# Antibody variants against a MoaD family protein

Our target is a MoaD family protein from Candidatus Methanomethylicaceae: MRVKAEFFADLREKVGCPVKEVDFPGRTVLDLVAEIDALSGGGFMRHIVEGGRLKDLVKVLVNGRDIRGISGLYTELKEGDVVSFFPPVAGG

We start from this antibody Fv, with VH and VL each numbered sequentially: VH: EVQLVQSGAEVKKPGESLKISCKGSGYRFTAYWIGWVRQMPGKGLEWMGMIYTYTGAAYYSEKFKVQVTISADKSISTAYLQWSSLKASDTAMYYCARNDLRRPLGLYYWGQGTLVTVSS VL: DIVMTQTPLSLSVTPGQPASISCRSSQSLEVYPGLYPLHWYLQKPGQSPQLLIYEASKRFSGVPDRFSGSGSGTDFTLKISRVEAEDVGVYYCMQLYFFSGTFGQGTKVEIK

Predicted complex (target, then binder):
Amino acid sequence: MRVKAEFFADLREKVGCPVKEVDFPGRTVLDLVAEIDALSGGGFMRHIVEGGRLKDLVKVLVNGRDIRGISGLYTELKEGDVVSFFPPVAGG
Amino acid sequence: EVQLVQSGAEVKKPGESLKISCKGSGYRFTAYWIGWVRQMPGKGLEWMGMIYTYTGAAYYSEKFKVQVTISADKSISTAYLQWSSLKASDTAMYYCARNDLRRPLGLYYWGQGTLVTVSS
Amino acid sequence: DIVMTQTPLSLSVTPGQPASISCRSSQSLEVYPGLYPLHWYLQKPGQSPQLLIYEASKRFSGVPDRFSGSGSGTDFTLKISRVEAEDVGVYYCMQLYFFSGTFGQGTKVEIK
Repeated sequence: MRVKAEFFADLREKVGCPVKEVDFPGRTVLDLVAEIDALSGGGFMRHIVEGGRLKDLVKVLVNGRDIRGISGLYTELKEGDVVSFFPPVAGG
Repeated sequence: EVQLVQSGAEVKKPGESLKISCKGSGYRFTAYWIGWVRQMPGKGLEWMGMIYTYTGAAYYSEKFKVQVTISADKSISTAYLQWSSLKASDTAMYYCARNDLRRPLGLYYWGQGTLVTVSS
Repeated sequence: DIVMTQTPLSLSVTPGQPASISCRSSQSLEVYPGLYPLHWYLQKPGQSPQLLIYEASKRFSGVPDRFSGSGSGTDFTLKISRVEAEDVGVYYCMQLYFFSGTFGQGTKVEIK
């Protein structure tokens, strides 16, 4: 499956690009996050997930729809989907 | 047919290392997650963690996070559970299990289990 | 972490009679509208666990229709309409959301 991942704010620097086409054998947003985590050297997952749950301040959109309104990290993806990642706002 | 075949029973002493295996066959190994479950003698099932076999990324329950290492070798369709230094409290049956892409929220196919006995 | 509590921990059932097992979670398992990643497994004596019910109420392929699951929120139930000798073993509920999971303590079902 091939999807387009978009990264906002400091996630662009963590992944090394603002947009990436990702080809992977999985079907869910979680599978996509695990793929990006590996592609970015193992630091991406912890910005998205905490304690087995999507972090409260993280936004993930599939074709503009918040995955919390679908099935969260288990939201199924389709060929050509656009997935957008917004990190928590850092204080301080 | 989907099969998860685990390595044979192990008898070890405290302080020894161990790596047990779970070989998947009859499906595309890299398309699925593999989970590990512990069952201490006479006790219930405990979730240990899981691995996305395509990337080798492993994710653990808090209880097991520093106690074991979960890994995979996708070239031979095999997942592993590993201890650097066994304790007597590691004596248990260990199962591997696989999810299903069409129903991603369950563990559908289970290995036969690997009995690990750690005694002085 | 989510705690899963099963009741009863043990059942002794006359063949042909119904059985009911309760599983309660420490917090709601509804991750999204109508989605409950709550599963039921049977471990027969000397065997690996096998899936019976997934997502609270859906029967896995090949599971007899005498097994049914129901519930929502924090309260879930597995029912066996008529217990048969082959149903003996330990039943576990499990929540599995993302890569995080928790099993209940198990319910041992025996024939009287």

All the structures and binding effects here come from computation, and none has been measured.

Mutant 1. We begin with VH Y52E, in CDR-H2, and the predicted effect is negative. An aromatic ring gives way to a negative charge, but neither the starting design nor the mutant has a reliable modelled position on the target, so contacts cannot tell us why. The starting design remains the parent, our best so far.

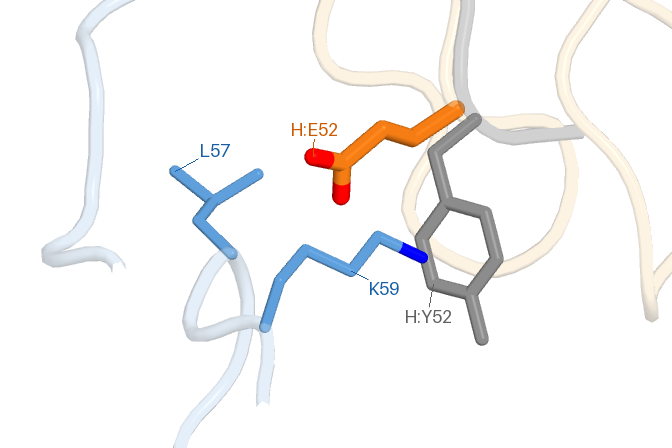
VH Y52E near target L57 and K59, with the parent overlaid on the mutant's pose, the old side chain gray, the new one orange and target residues blue. Dashes in these pictures mark polar contacts in a single prediction; a bond that most other predictions lack is treated as absent in the text.

Mutant 2. With VL Y97R, in CDR-L3, predicted affinity falls. This time a tyrosine becomes a long, positively charged side chain. The placement is still too uncertain to interpret, and we keep the tyrosine.

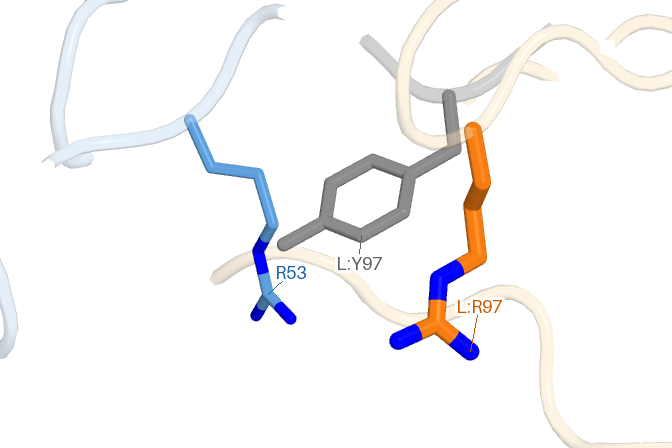
VL Y97R and target R53, with the parent overlaid on the mutant's pose.

Mutant 3. VH W33Y/T55P is expected to reduce affinity. One replacement shrinks an aromatic side chain in CDR-H1, and the other constrains the backbone of CDR-H2. They come together and without a trustworthy structure, so we cannot apportion the loss.

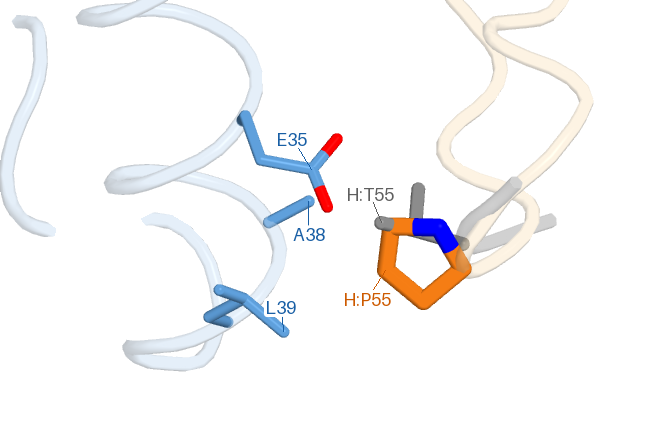
VH T55P with target E35, A38 and L39, the parent superimposed on the mutant.

Mutant 4. Next is VH W33N, and its predicted effect is negative. Asparagine can still form hydrogen bonds, but it lacks tryptophan's broad ring surface. That surface may matter, though we have no dependable contacts to check.

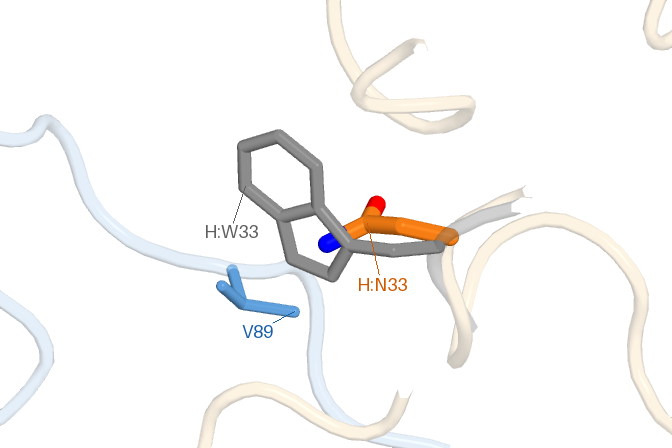
VH W33N beside target V89, with the parent overlaid on the mutant's pose.

Mutant 5. For VH Y54L, in CDR-H2, predicted affinity drops. Leucine keeps the position hydrophobic while giving up both ring and hydroxyl. The binding geometry stays unresolved, and the parent is unchanged.

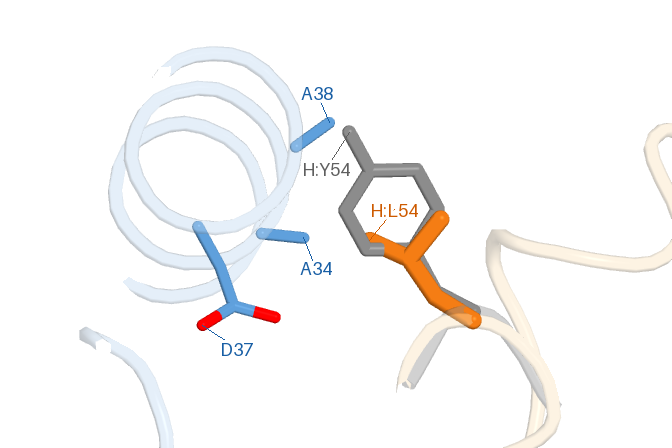
VH Y54L near target A34, D37 and A38, the parent superimposed on the mutant.

Mutant 6. The pair VH R28S/Y59F is expected to reduce affinity. It removes a positive charge from CDR-H1 and a hydroxyl from CDR-H2. Either could be responsible, and the model is too uncertain to decide.

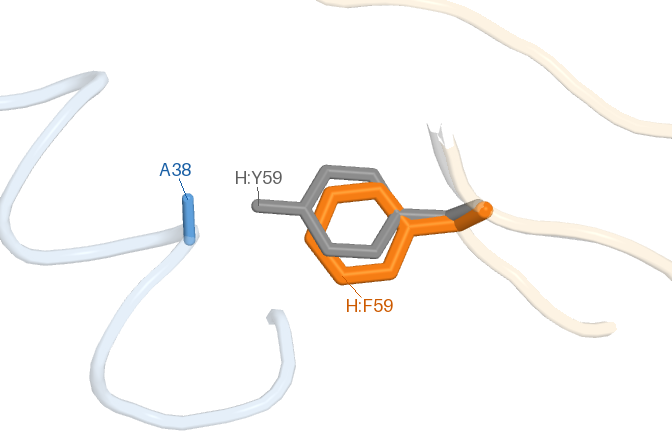
VH Y59F and target A38, with the parent overlaid on the mutant's pose.

Mutant 7. Moving to CDR-L1, VL Y32Q has a negative predicted effect. A flexible amide takes the place of an aromatic ring, again without a credible pose to explain the result. We stay with the starting design.

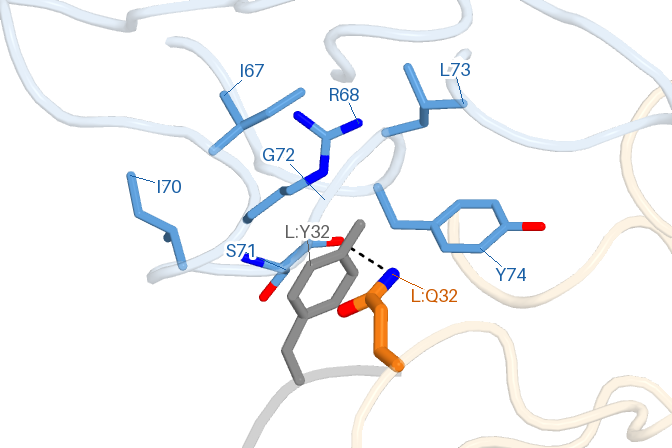
VL Y32Q by target I67, R68 and the stretch from I70 to Y74.

Mutant 8. Now take VH T55S, in CDR-H2: predicted affinity rises sharply. The antibody now has a well-defined modelled position, with VH S55 resting against E35 in a target helix. Serine keeps threonine's hydroxyl and lacks only its methyl group. A reasonable inference is that space beside this helix is tight, and that the branched side chain prevents the loop from settling there. This mutant becomes the parent.

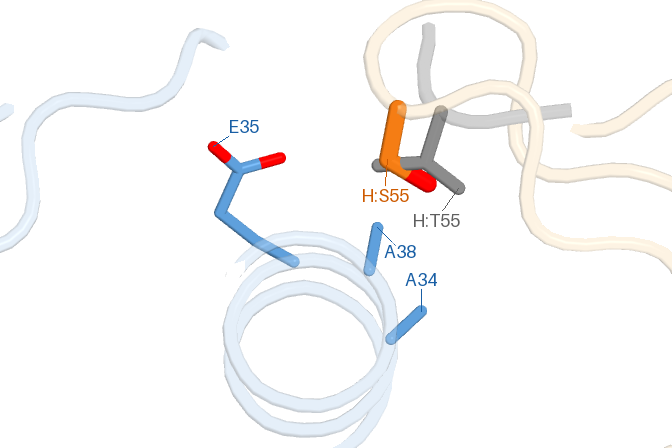
VH T55S beside target A34, E35 and A38.

Mutant 9. VH Y54E has a strongly negative predicted effect. In the parent, VH Y54 hydrogen-bonds to the backbone of target D23 and lies against target F24, P25 and E35, spanning the gap from a strand to a helix. With glutamate, the antibody can no longer be placed reliably. Losing the ring and its hydrogen bond is the likely cause, and an acid near target D23 and E35 may add repulsion. We keep the tyrosine.

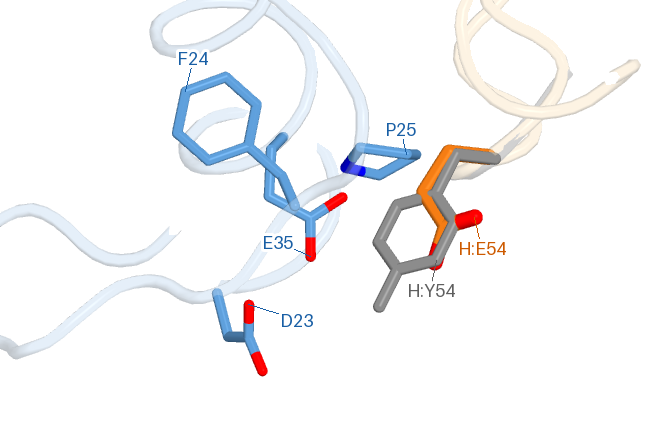
VH Y54E overlaid on the parent's pose, with target D23, F24, P25 and E35.

Mutant 10. With VH W33K, predicted affinity falls steeply. The parent's tryptophan covers L30 and A34 on the target helix and hydrogen-bonds to target D31. Lysine forms a salt bridge with that aspartate, but the nonpolar contacts go. Nearby, VH R28 and A31 lose touch with target P25, and VH Y52 loses its hydrogen bond to the backbone of target G26. The ring seems to seat this whole region in a way that a charge pair cannot, so tryptophan stays.

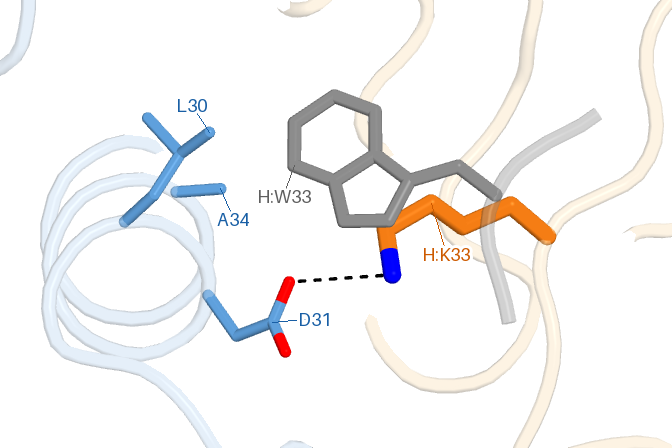
VH W33K facing target L30, D31 and A34.

Mutant 11. We return to VH Y54L, now on the parent carrying VH S55, and it is expected to reduce affinity greatly. Leucine's side chain cannot hydrogen-bond to the backbone of target D23 or offer a flat face to target F24 and P25, and the pose becomes uncertain. Since a neutral replacement also fares badly, charge alone is unlikely to explain the glutamate result. The site appears to need tyrosine's shape, its hydroxyl or both, and the parent stands.

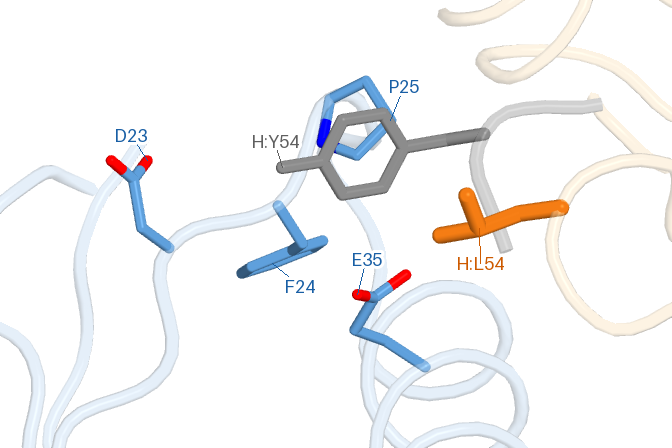
VH Y54L among target D23, F24, P25 and E35.

Mutant 12. In CDR-L3, VL F98V has a strongly positive predicted effect. Phenylalanine reaches target L30, M45, V49, G52 and L73, whereas valine keeps only L30 and M45. But look at the surroundings: VH R102 gains contact with target R27, VL V31 meets target G52, and VH L105 trades target Y74 for L30. The smaller hydrophobic side chain plausibly lets neighboring loops fit better, so a residue can touch less while the whole interface improves. We carry this replacement forward with VH T55S.

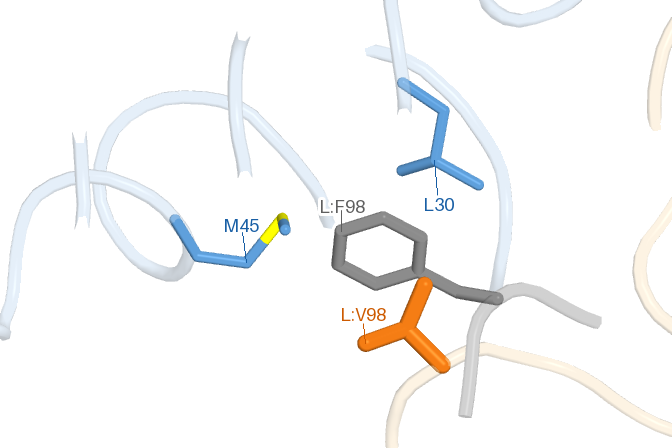
VL F98V against target L30 and M45, with the parent overlaid on the mutant's pose.

Mutant 13. VL S28R, in CDR-L1, leaves predicted affinity essentially unchanged. Serine only grazes target R53, while the arginine residue hydrogen-bonds to it through the backbone, which requires no particular side chain. VH W33 gains contact with target L30, and VH L105 gains contact and a backbone hydrogen bond with target Y74. In exchange, VL V31 leaves target G52, and VL Y32 loses its hydrogen bond to the backbone of target I70. These shifts may simply cancel, and we keep the parent.

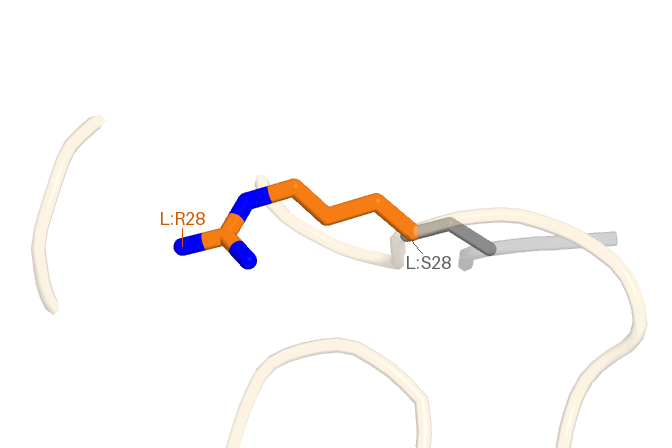
VL S28R, with no target residue near enough to be drawn.

Mutant 14. Combine replacements in CDR-H3 and CDR-L3, VH R102G/VL F99H, and predicted affinity falls. VH R102 forms a salt bridge with target E76 and lies against target R27, despite their like charges. Glycine only brushes that loop region. Likewise, VL F99 rests on target M45 and R46, while histidine hardly reaches M45. Any relief of repulsion seems outweighed by lost contacts, although we cannot separate the two replacements. Neither is kept.

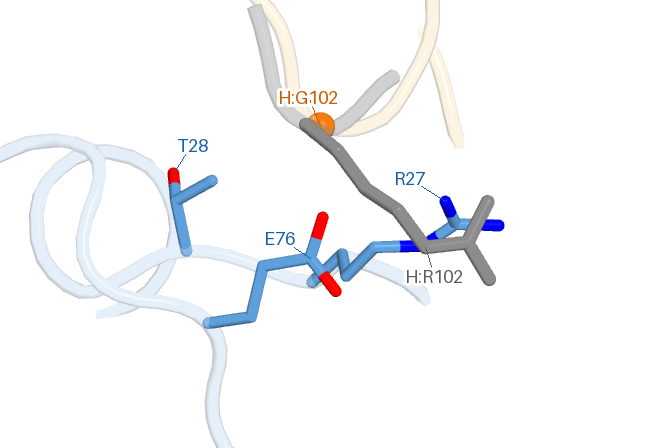
VH R102G near target R27, T28 and E76.

Mutant 15. VL Y32A/Y97G is expected to enhance affinity. VL Y32 contacts target I70 and S71 and hydrogen-bonds to the I70 backbone, and alanine retains just the S71 contact. VL Y97 lies against the target loop at G51 and G52, which glycine merely skims. Meanwhile, VH Y59 gains contact with target D37, VH R103 with target Y74, and VH P104 with target T28. Less bulk on VL may let VH settle closer, but neither replacement can take the credit alone. The earlier VL Y32Q and VL Y97R, made on a different parent, also warn us that simply removing either ring need not help. This mutant becomes the parent.

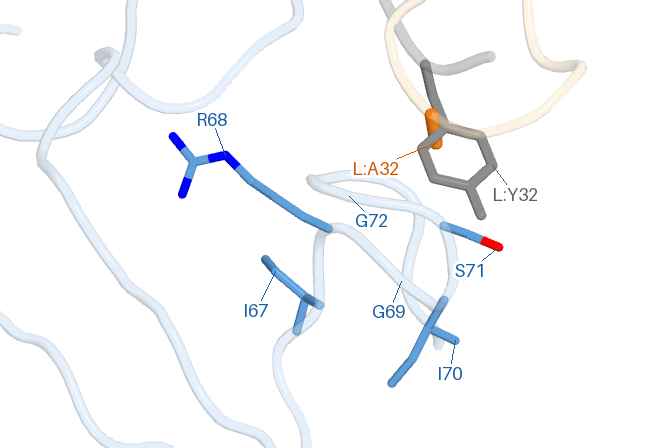
VL Y32A beside the target stretch from I67 to G72.

The best design of the series therefore carries VH T55S and VL Y32A/Y97G/F98V, and its predicted affinity is far above that of the start: VH: EVQLVQSGAEVKKPGESLKISCKGSGYRFTAYWIGWVRQMPGKGLEWMGMIYTYSGAAYYSEKFKVQVTISADKSISTAYLQWSSLKASDTAMYYCARNDLRRPLGLYYWGQGTLVTVSS VL: DIVMTQTPLSLSVTPGQPASISCRSSQSLEVAPGLYPLHWYLQKPGQSPQLLIYEASKRFSGVPDRFSGSGSGTDFTLKISRVEAEDVGVYYCMQLGVFSGTFGQGTKVEIK

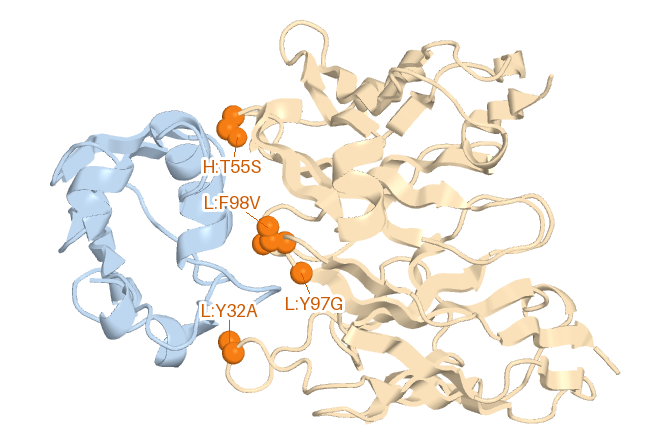
The whole final complex, with the target pale blue, the antibody pale orange and side chains that differ from the start as orange spheres.

So what does this target want from a binder? Along target D23 to D37, the predictions favor aromatic side chains that also form hydrogen bonds. The clearest cases are VH W33, bonded to target D31, and VH Y54, bonded to the backbone of target D23. VH Y52 and Y59 play similar roles at target G26 and D37, on less direct evidence. Beside them, VH 55 does best as a small, unbranched serine.

Around target L30, M45 and Y74, the predictions favor nonpolar contact from VH P104 and L105 and from a compact valine at VL 98, which in the final model also reaches target V49 and forms a backbone hydrogen bond with target G51. They support keeping VH R102 at target E76 together with VL F99 at target M45 and R46, and pairing very small residues at VL 32 and 97.

What the predictions disfavor is trading the VH aromatics for charged or smaller side chains, even when a salt bridge is on offer, and placing extra bulk at VH 55 or VL 98.